# A nanobody against the toxin RelE

A tyrosine on a surface loop marks this site on the addiction module toxin RelE from Candidatus Nomurabacteria. On one side lies a helix with hydrophobic and aromatic side chains, and on the other a stretch rich in arginine and lysine. All structures and outcomes here are computed predictions, not laboratory measurements.

Target sequence: MLECKNMEIETVNKNIDDFLKNLEPTTNARTLRIIDFLSNYNYKLGLPYSRSLHDGLFELRIIGKKQVRIIYCFYNNKIYLLHGFVKKQNKIPKKDIDLAIERKNLLI

Starting nanobody: EVQLVESGGGLVQPGGSLRLSCAASGFTFSNALMAWFRQAPGKEREFVAESLMEDVAFYGASVVGRFTMSRDDSKNTVYLQMNSLRAEDTAVYYCAAAVWDDNDNGYQYWGQGTLVTVSS

In silico complex, binder last:
Amino acid sequence: MLECKNMEIETVNKNIDDFLKNLEPTTNARTLRIIDFLSNYNYKLGLPYSRSLHDGLFELRIIGKKQVRIIYCFYNNKIYLLHGFVKKQNKIPKKDIDLAIERKNLLI
Amino acid sequence: EVQLVESGGGLVQPGGSLRLSCAASGFTFSNALMAWFRQAPGKEREFVAESLMEDVAFYGASVVGRFTMSRDDSKNTVYLQMNSLRAEDTAVYYCAAAVWDDNDNGYQYWGQGTLVTVSS
Repeated sequence: MLECKNMEIETVNKNIDDFLKNLEPTTNARTLRIIDFLSNYNYKLGLPYSRSLHDGLFELRIIGKKQVRIIYCFYNNKIYLLHGFVKKQNKIPKKDIDLAIERKNLLI
Repeated sequence: EVQLVESGGGLVQPGGSLRLSCAASGFTFSNALMAWFRQAPGKEREFVAESLMEDVAFYGASVVGRFTMSRDDSKNTVYLQMNSLRAEDTAVYYCAAAVWDDNDNGYQYWGQGTLVTVSS
């Protein structure tokens, strides 16, 4: 059986780097493991870990004491992490979606 | 109706092993995030393990290296292999399931629990 190669993960800017760095250590460790999982499975990753949003955006879900979300996209055969936040409400707030769209548009 | 039924609990000596099972029904098992939690008397419920996919799991710090979670999608069942058991592992162990919805309340479905007692 052929092994799939990992798809490269990039953060789009310092803001998402800082988000990840500032997570509580246990939450950070879980988040980094899920990101590695995303790298391995790329387009094949789905529920319950990831779902498609709209406009080529995807939502990565890290369940724990805090509900971490990372919005990402695929571009030039890489995965770009666009925005990370802690979900406090049922819906992803419009501001977080809009920010992710803005950041994605800077790539294209 | 969603049901999660744990089994395999019992009395065991320190250093011993137990294997817990959780049979699931009432939802699409392959689309669910499955987990084990435990609650010792008088304590808050504690995260033990969660399955990301077949053979991939996260563990709580207190059990990493000693417990192994696995799942068998053909039997709608998850397992927790508990090795090197300690008195502090004494608790009621719960199976839990998270199905993605917009409410995002974590694990929505819970079993009745199975008691594990580790006593010298």

Numbering runs sequentially along each chain, without an antibody scheme. The tyrosine is target Y49, which meets binder L33 in CDR1 and L52 in CDR2. In CDR3, binder W100 lies across target L47, P48, S50, R51, E59 and R61. Binder E50, D102 and D104 pair with basic target residues.

Every replacement is made in the binder. Each design is compared with the template, the best design so far.

## S to E at position 51

This design is predicted to bind better and becomes the template. In CDR2, S51 only grazes target Y49, and the glutamate makes no lasting contact. Binder N31 gains packing on target L47, and binder V56 on target R33, while binder L52 loses its backbone hydrogen bond to target Y49. The effect may be indirect.

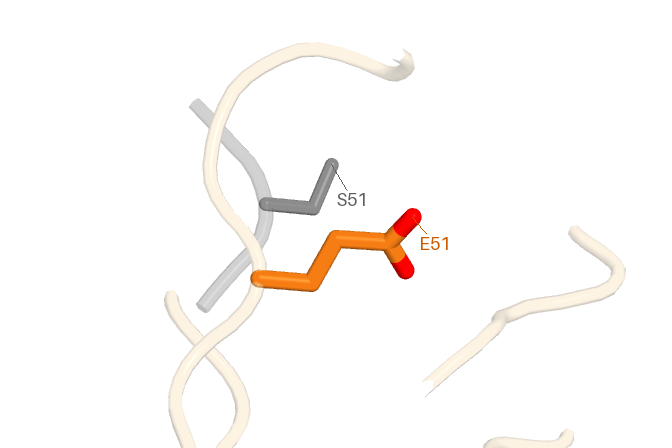
S to E at position 51, with the old side chain gray and the new one orange; target residues, blue in close-ups, are too distant to appear. Here and below, any dashes link polar atoms that lie close in one sampled model; only those that persist from model to model count as bonds in the text.

## M to W at position 53, N to L at position 105

The calculation disfavors this pair, so the template stays. W53 keeps the methionine's contacts with target F37, Y41 and Y49. In CDR3, L105 packs on target K87, K88 and Q89, whereas the asparagine only brushed target N90. Binder D102 loses its salt bridge to target R51, but other bonds form, leaving the outcome unexplained.

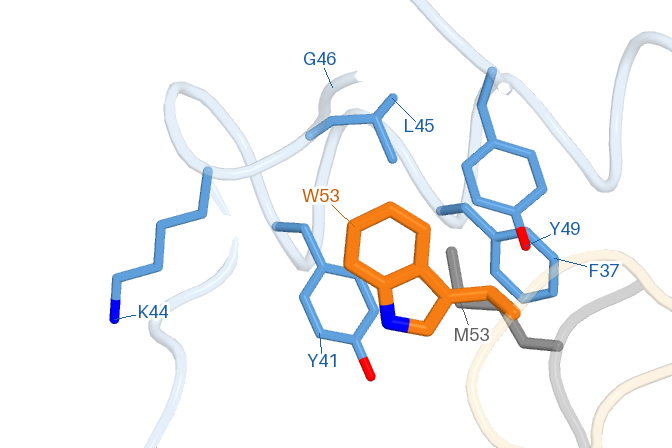
M to W at position 53, near target F37, Y41 and Y49.

## N to D at position 31, M to W at position 53, F to W at position 58

This design is predicted to bind far worse and is dropped. No reliable pose emerges, so its contacts are unknown. In the template, N31 rests on target L47, M53 on the target's aromatic patch, and F58 on target R30 and R33. A charge beside leucine or crowding from two tryptophans could be responsible.

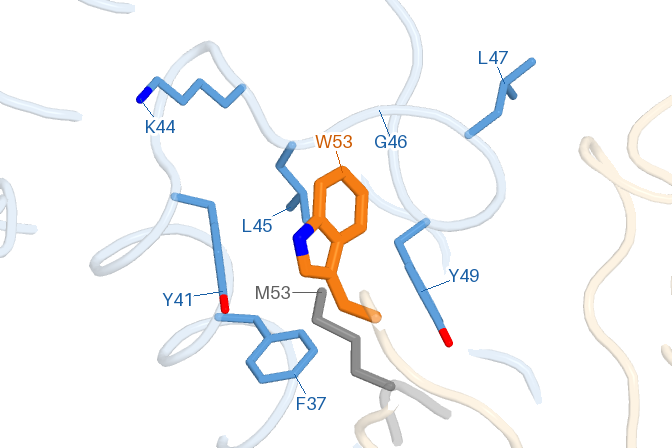
M to W at position 53, near target F37, Y41, L47 and Y49.

## D to N at position 102, G to Y at position 106

These CDR3 replacements are predicted to be strongly deleterious, with no dependable pose, and are discarded. Asparagine lacks the charge that pairs D102 with target R51. Tyrosine adds a large ring where glycine skims target I63 and Q67, and may not fit.

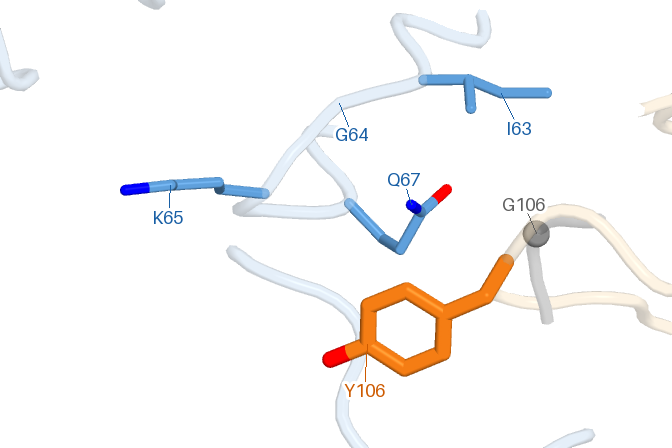
G to Y at position 106, near target I63 and Q67.

## A to S at position 32, V to A at position 99, W to Y at position 100

The calculation strongly disfavors this design and cannot place it reliably, so the template stands. A32 and V99 are marginal contacts, near target P48 and R61 respectively. W100 is the likelier source of trouble, since tyrosine's smaller ring probably covers less of its broad footprint.

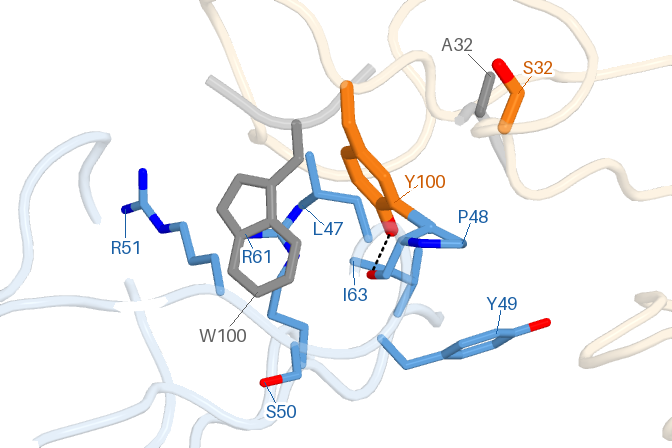
W to Y at position 100 and A to S at position 32, with target P48, R51 and R61.

## N to D at position 31, L to P at position 52, M to R at position 53

Binding is predicted to be far worse, the pose is uncertain, and the design is set aside. L52 and M53 both pack on target F37 and Y49. Proline restricts the CDR2 backbone, while arginine and aspartate bring charges to largely nonpolar contacts. Any of these could be costly.

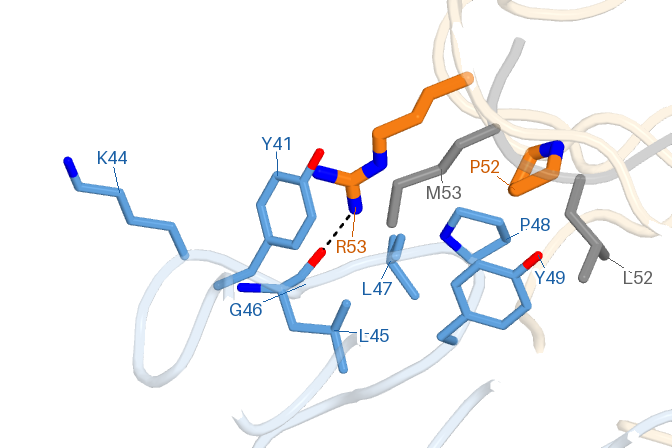
M to R at position 53 and L to P at position 52, near target Y41 and Y49.

## A to D at position 98, N to L at position 103, N to Q at position 105

This set is predicted to destabilize the complex greatly and is not kept. No trustworthy pose remains. A98 lightly touches target R61 and I63, and both asparagines lie by target N90. Such modest contacts do not explain the result, though a changed CDR3 shape might.

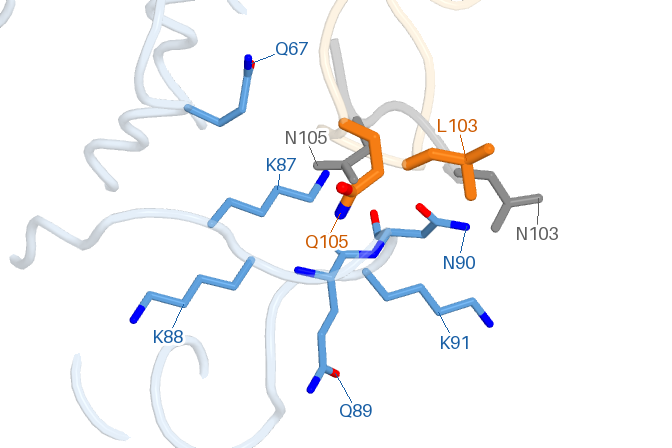
N to L at position 103 and N to Q at position 105, laid onto the template's pose near target Q89 and N90.

## S to K at position 30, W to Y at position 100, N to D at position 103

The combination is predicted to be very harmful, yields no clear pose, and is dropped. S30 only grazes target P48, and N103 rests on target N90. Shrinking W100 is again a suspect, although two new charges accompany it.

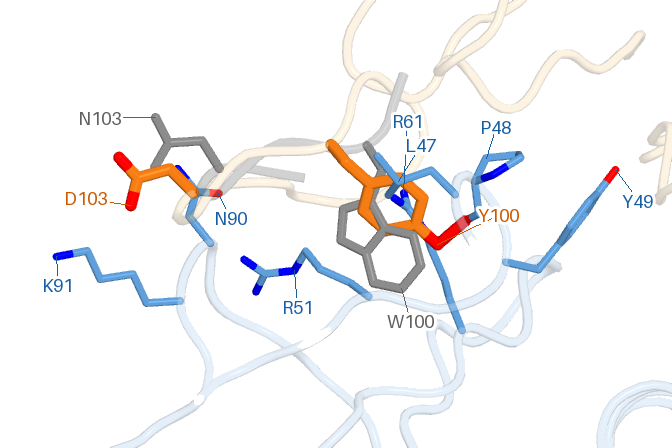
W to Y at position 100 and N to D at position 103, with target P48, R61 and N90.

## L to V at position 52, D to E at position 104, G to R at position 106

The design is strongly disfavored by the calculation and has no settled pose, so the template remains. Valine shortens the side chain facing target F37 and Y49. Glutamate keeps the charge that pairs D104 with target R61 and R69 but changes its reach. Arginine adds bulk and positive charge near an already basic surface.

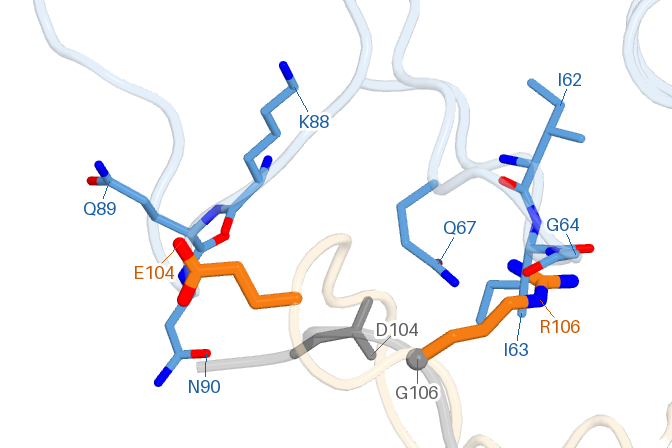
D to E at position 104 and G to R at position 106, laid onto the template's pose near target I63, Q67 and Q89.

## E to W at position 50, W to M at position 100, N to S at position 103

This design is predicted to bind much worse, without a credible pose, and is discarded. It removes the acid that pairs with target R30, the broad ring against target R61, and the amide beside target N90. Their costs cannot be separated.

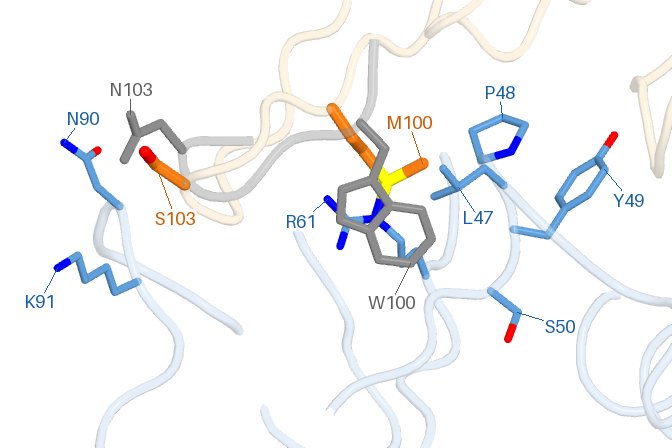
W to M at position 100 and N to S at position 103, with target P48, R61 and N90.

## S to T at position 30, W to F at position 100, G to V at position 106

These replacements are predicted to be highly deleterious and are not kept. The pose is again unresolved. Threonine is a mild change near target P48, but phenylalanine lacks tryptophan's span and hydrogen-bond donor, and valine stiffens a flexible position by target Q67.

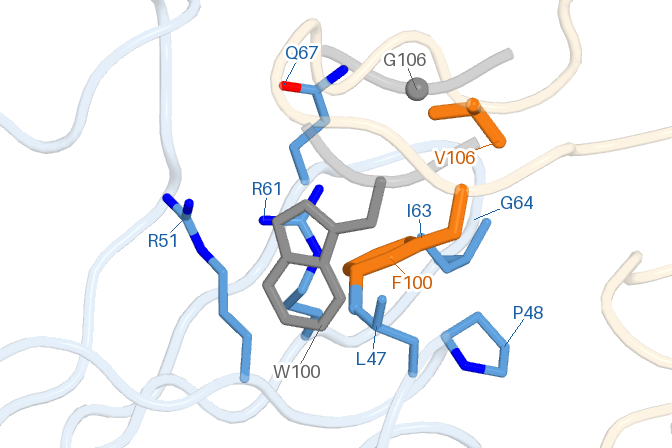
W to F at position 100 and G to V at position 106, with target P48, R61 and Q67.

## L to G at position 52, M to W at position 53

This pair is predicted to stabilize the complex and becomes the template. G52 gives up leucine's packing on target F37 and Y49 but forms a backbone hydrogen bond to that tyrosine. W53 keeps target F37, Y41 and Y49, extends to L45, G46 and P48, and hydrogen-bonds to the target L47 backbone.

Both earlier designs with W53 retained L52 and were disfavored. Glycine may give the ring room to settle, although those designs carried other replacements too.

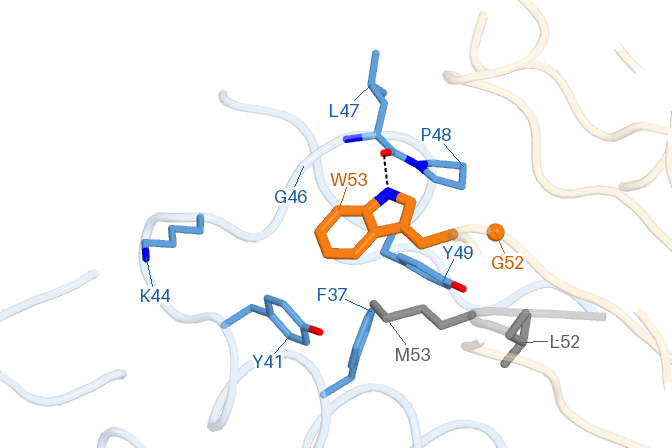
M to W at position 53 and L to G at position 52, with target F37, Y41, L47 and Y49.

## E to S at position 51, F to W at position 58, V to T at position 99

The calculation favors this design, which becomes the template. Position 51 returns to serine, still barely reaching target Y49, so the glutamate appears dispensable here. W58 packs on target R33 as phenylalanine did. T99 makes a backbone hydrogen bond to target R61, which valine only brushed, and binder L33 regains packing on target Y49. No single replacement can be credited.

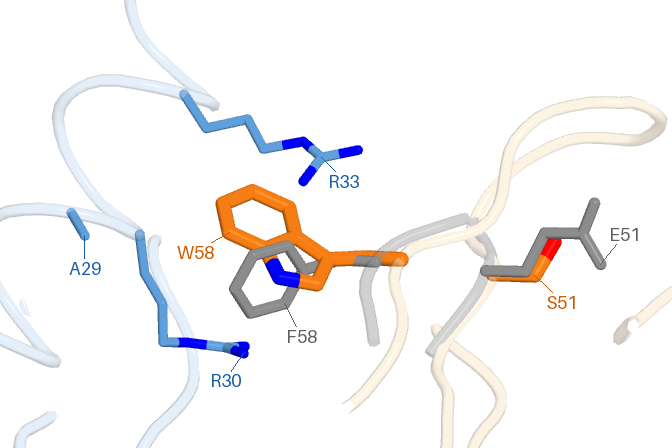
F to W at position 58 and E to S at position 51, with target A29, R30 and R33.

## Y to F at position 107

This replacement is predicted to be about neutral, and the template keeps its tyrosine. Either ring packs on target I63, suggesting that the hydroxyl adds little to this nonpolar contact. Binder D104 gains a salt bridge to target R61 without clear benefit.

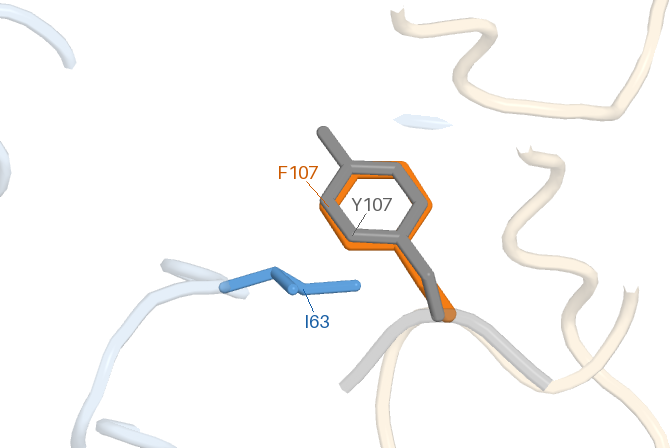
Y to F at position 107, beside target I63.

## A to I at position 32, N to Y at position 103, N to D at position 105

The design is predicted to bind far worse and is dropped. I32, like alanine, hardly touches target P48. Y103 trades a hydrogen bond to target N90 for packing. D105 gains salt bridges to target R69 and K87, and binder D102 pairs with target R51. These contacts explain little, but they show that extra salt bridges do not guarantee a better prediction.

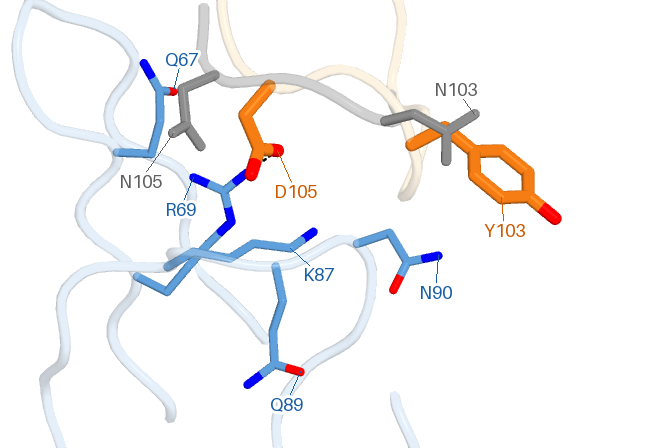
N to D at position 105 and N to Y at position 103, near target R69, K87 and N90.

## N to F at position 31, L to P at position 33, N to Y at position 103

This set is predicted to be very harmful, gives no reliable pose, and is discarded. Phenylalanine adds bulk against target L47, and tyrosine replaces the hydrogen-bond partner of target N90. Proline may distort CDR1 where L33 packs on target P48, Y49 and I63.

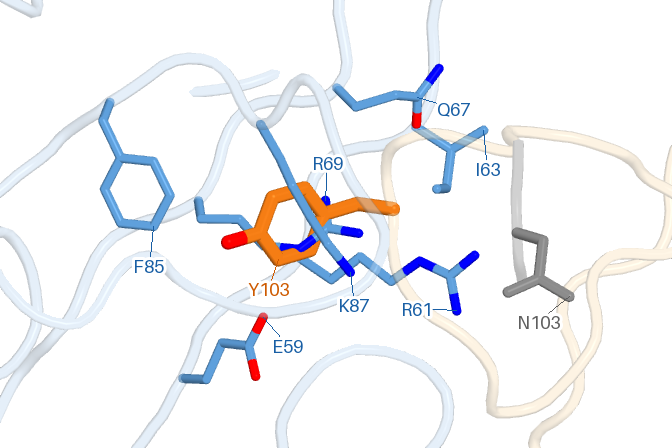
N to Y at position 103, laid onto the template's pose, with target R61, R69 and K87.

## G to S at position 52, G to N at position 106, Y to T at position 107

The calculation strongly disfavors this design and leaves its pose uncertain, so the template stays. G52 and G106 form backbone hydrogen bonds to target Y49 and Q67 respectively, and side chains may hinder that close approach. Threonine also removes the ring resting on target I63.

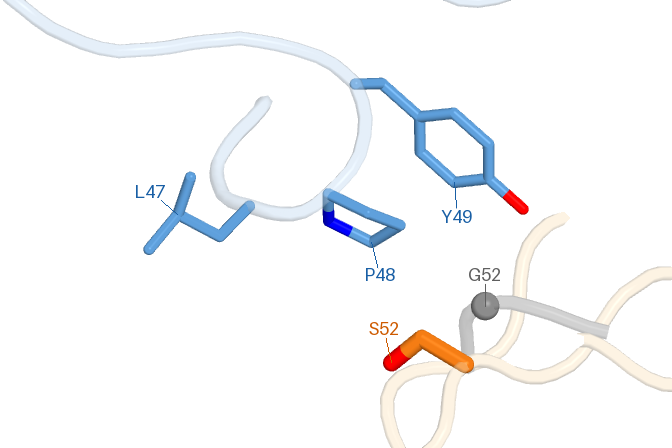
G to S at position 52, near target L47, P48 and Y49.

## L to M at position 33, D to E at position 102, N to L at position 105

These replacements are predicted to be beneficial and are carried forward. Flexible M33 keeps leucine's contacts with target P48, Y49 and I63. E102 forms a backbone hydrogen bond to target N90, which aspartate only grazed. L105 goes from asparagine's glancing contact to packing on target Q67, K87, K88 and Q89, plausibly against their aliphatic portions. L105 also appeared in a disfavored design, so its value may depend on context.

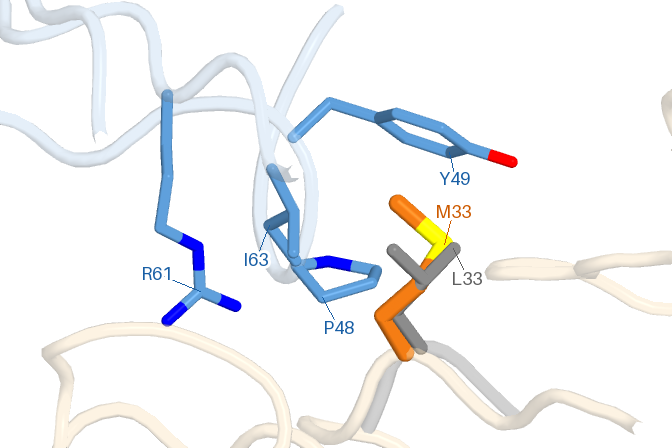
L to M at position 33, with target P48, Y49, R61 and I63.

## What the target wants from a binder

That last design is the best overall. It has a confidently modelled interface and is predicted to bind far better than the starting nanobody.

Final sequence: EVQLVESGGGLVQPGGSLRLSCAASGFTFSNAMMAWFRQAPGKEREFVAESGWEDVAWYGASVVGRFTMSRDDSKNTVYLQMNSLRAEDTAVYYCAAATWDENDLGYQYWGQGTLVTVSS

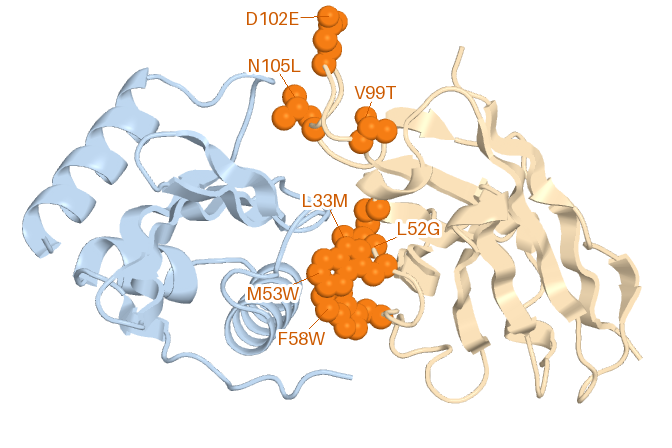
The final complex, with the target pale blue, the binder pale orange, and side chains that differ from the start as orange spheres.

The predictions favor broad nonpolar coverage around target Y49. Binder W53, paired with G52, covers target F37, Y41 and the adjoining loop, while W58 lies along the helix at target R33, I34 and F37. Binder position 33 suits a leucine or methionine, and position 107 an aromatic ring against target I63. Binder W100 spans the surface from target L47 to R61, and every design replacing it is strongly disfavored, though always with other changes.

Around this core, the favored design keeps acids at binder positions 50 and 104, facing target R30 and K87. Binder L105 packs along the basic loop, and T99, E102, D104 and G106 make backbone hydrogen bonds.

With the caution that these replacements come in groups, the predictions argue against shrinking binder W100, adding a side chain at 106, replacing N31 or N103, or putting proline at 33 or 52. They favor close packing and backbone fit over simply adding acids to this basic target.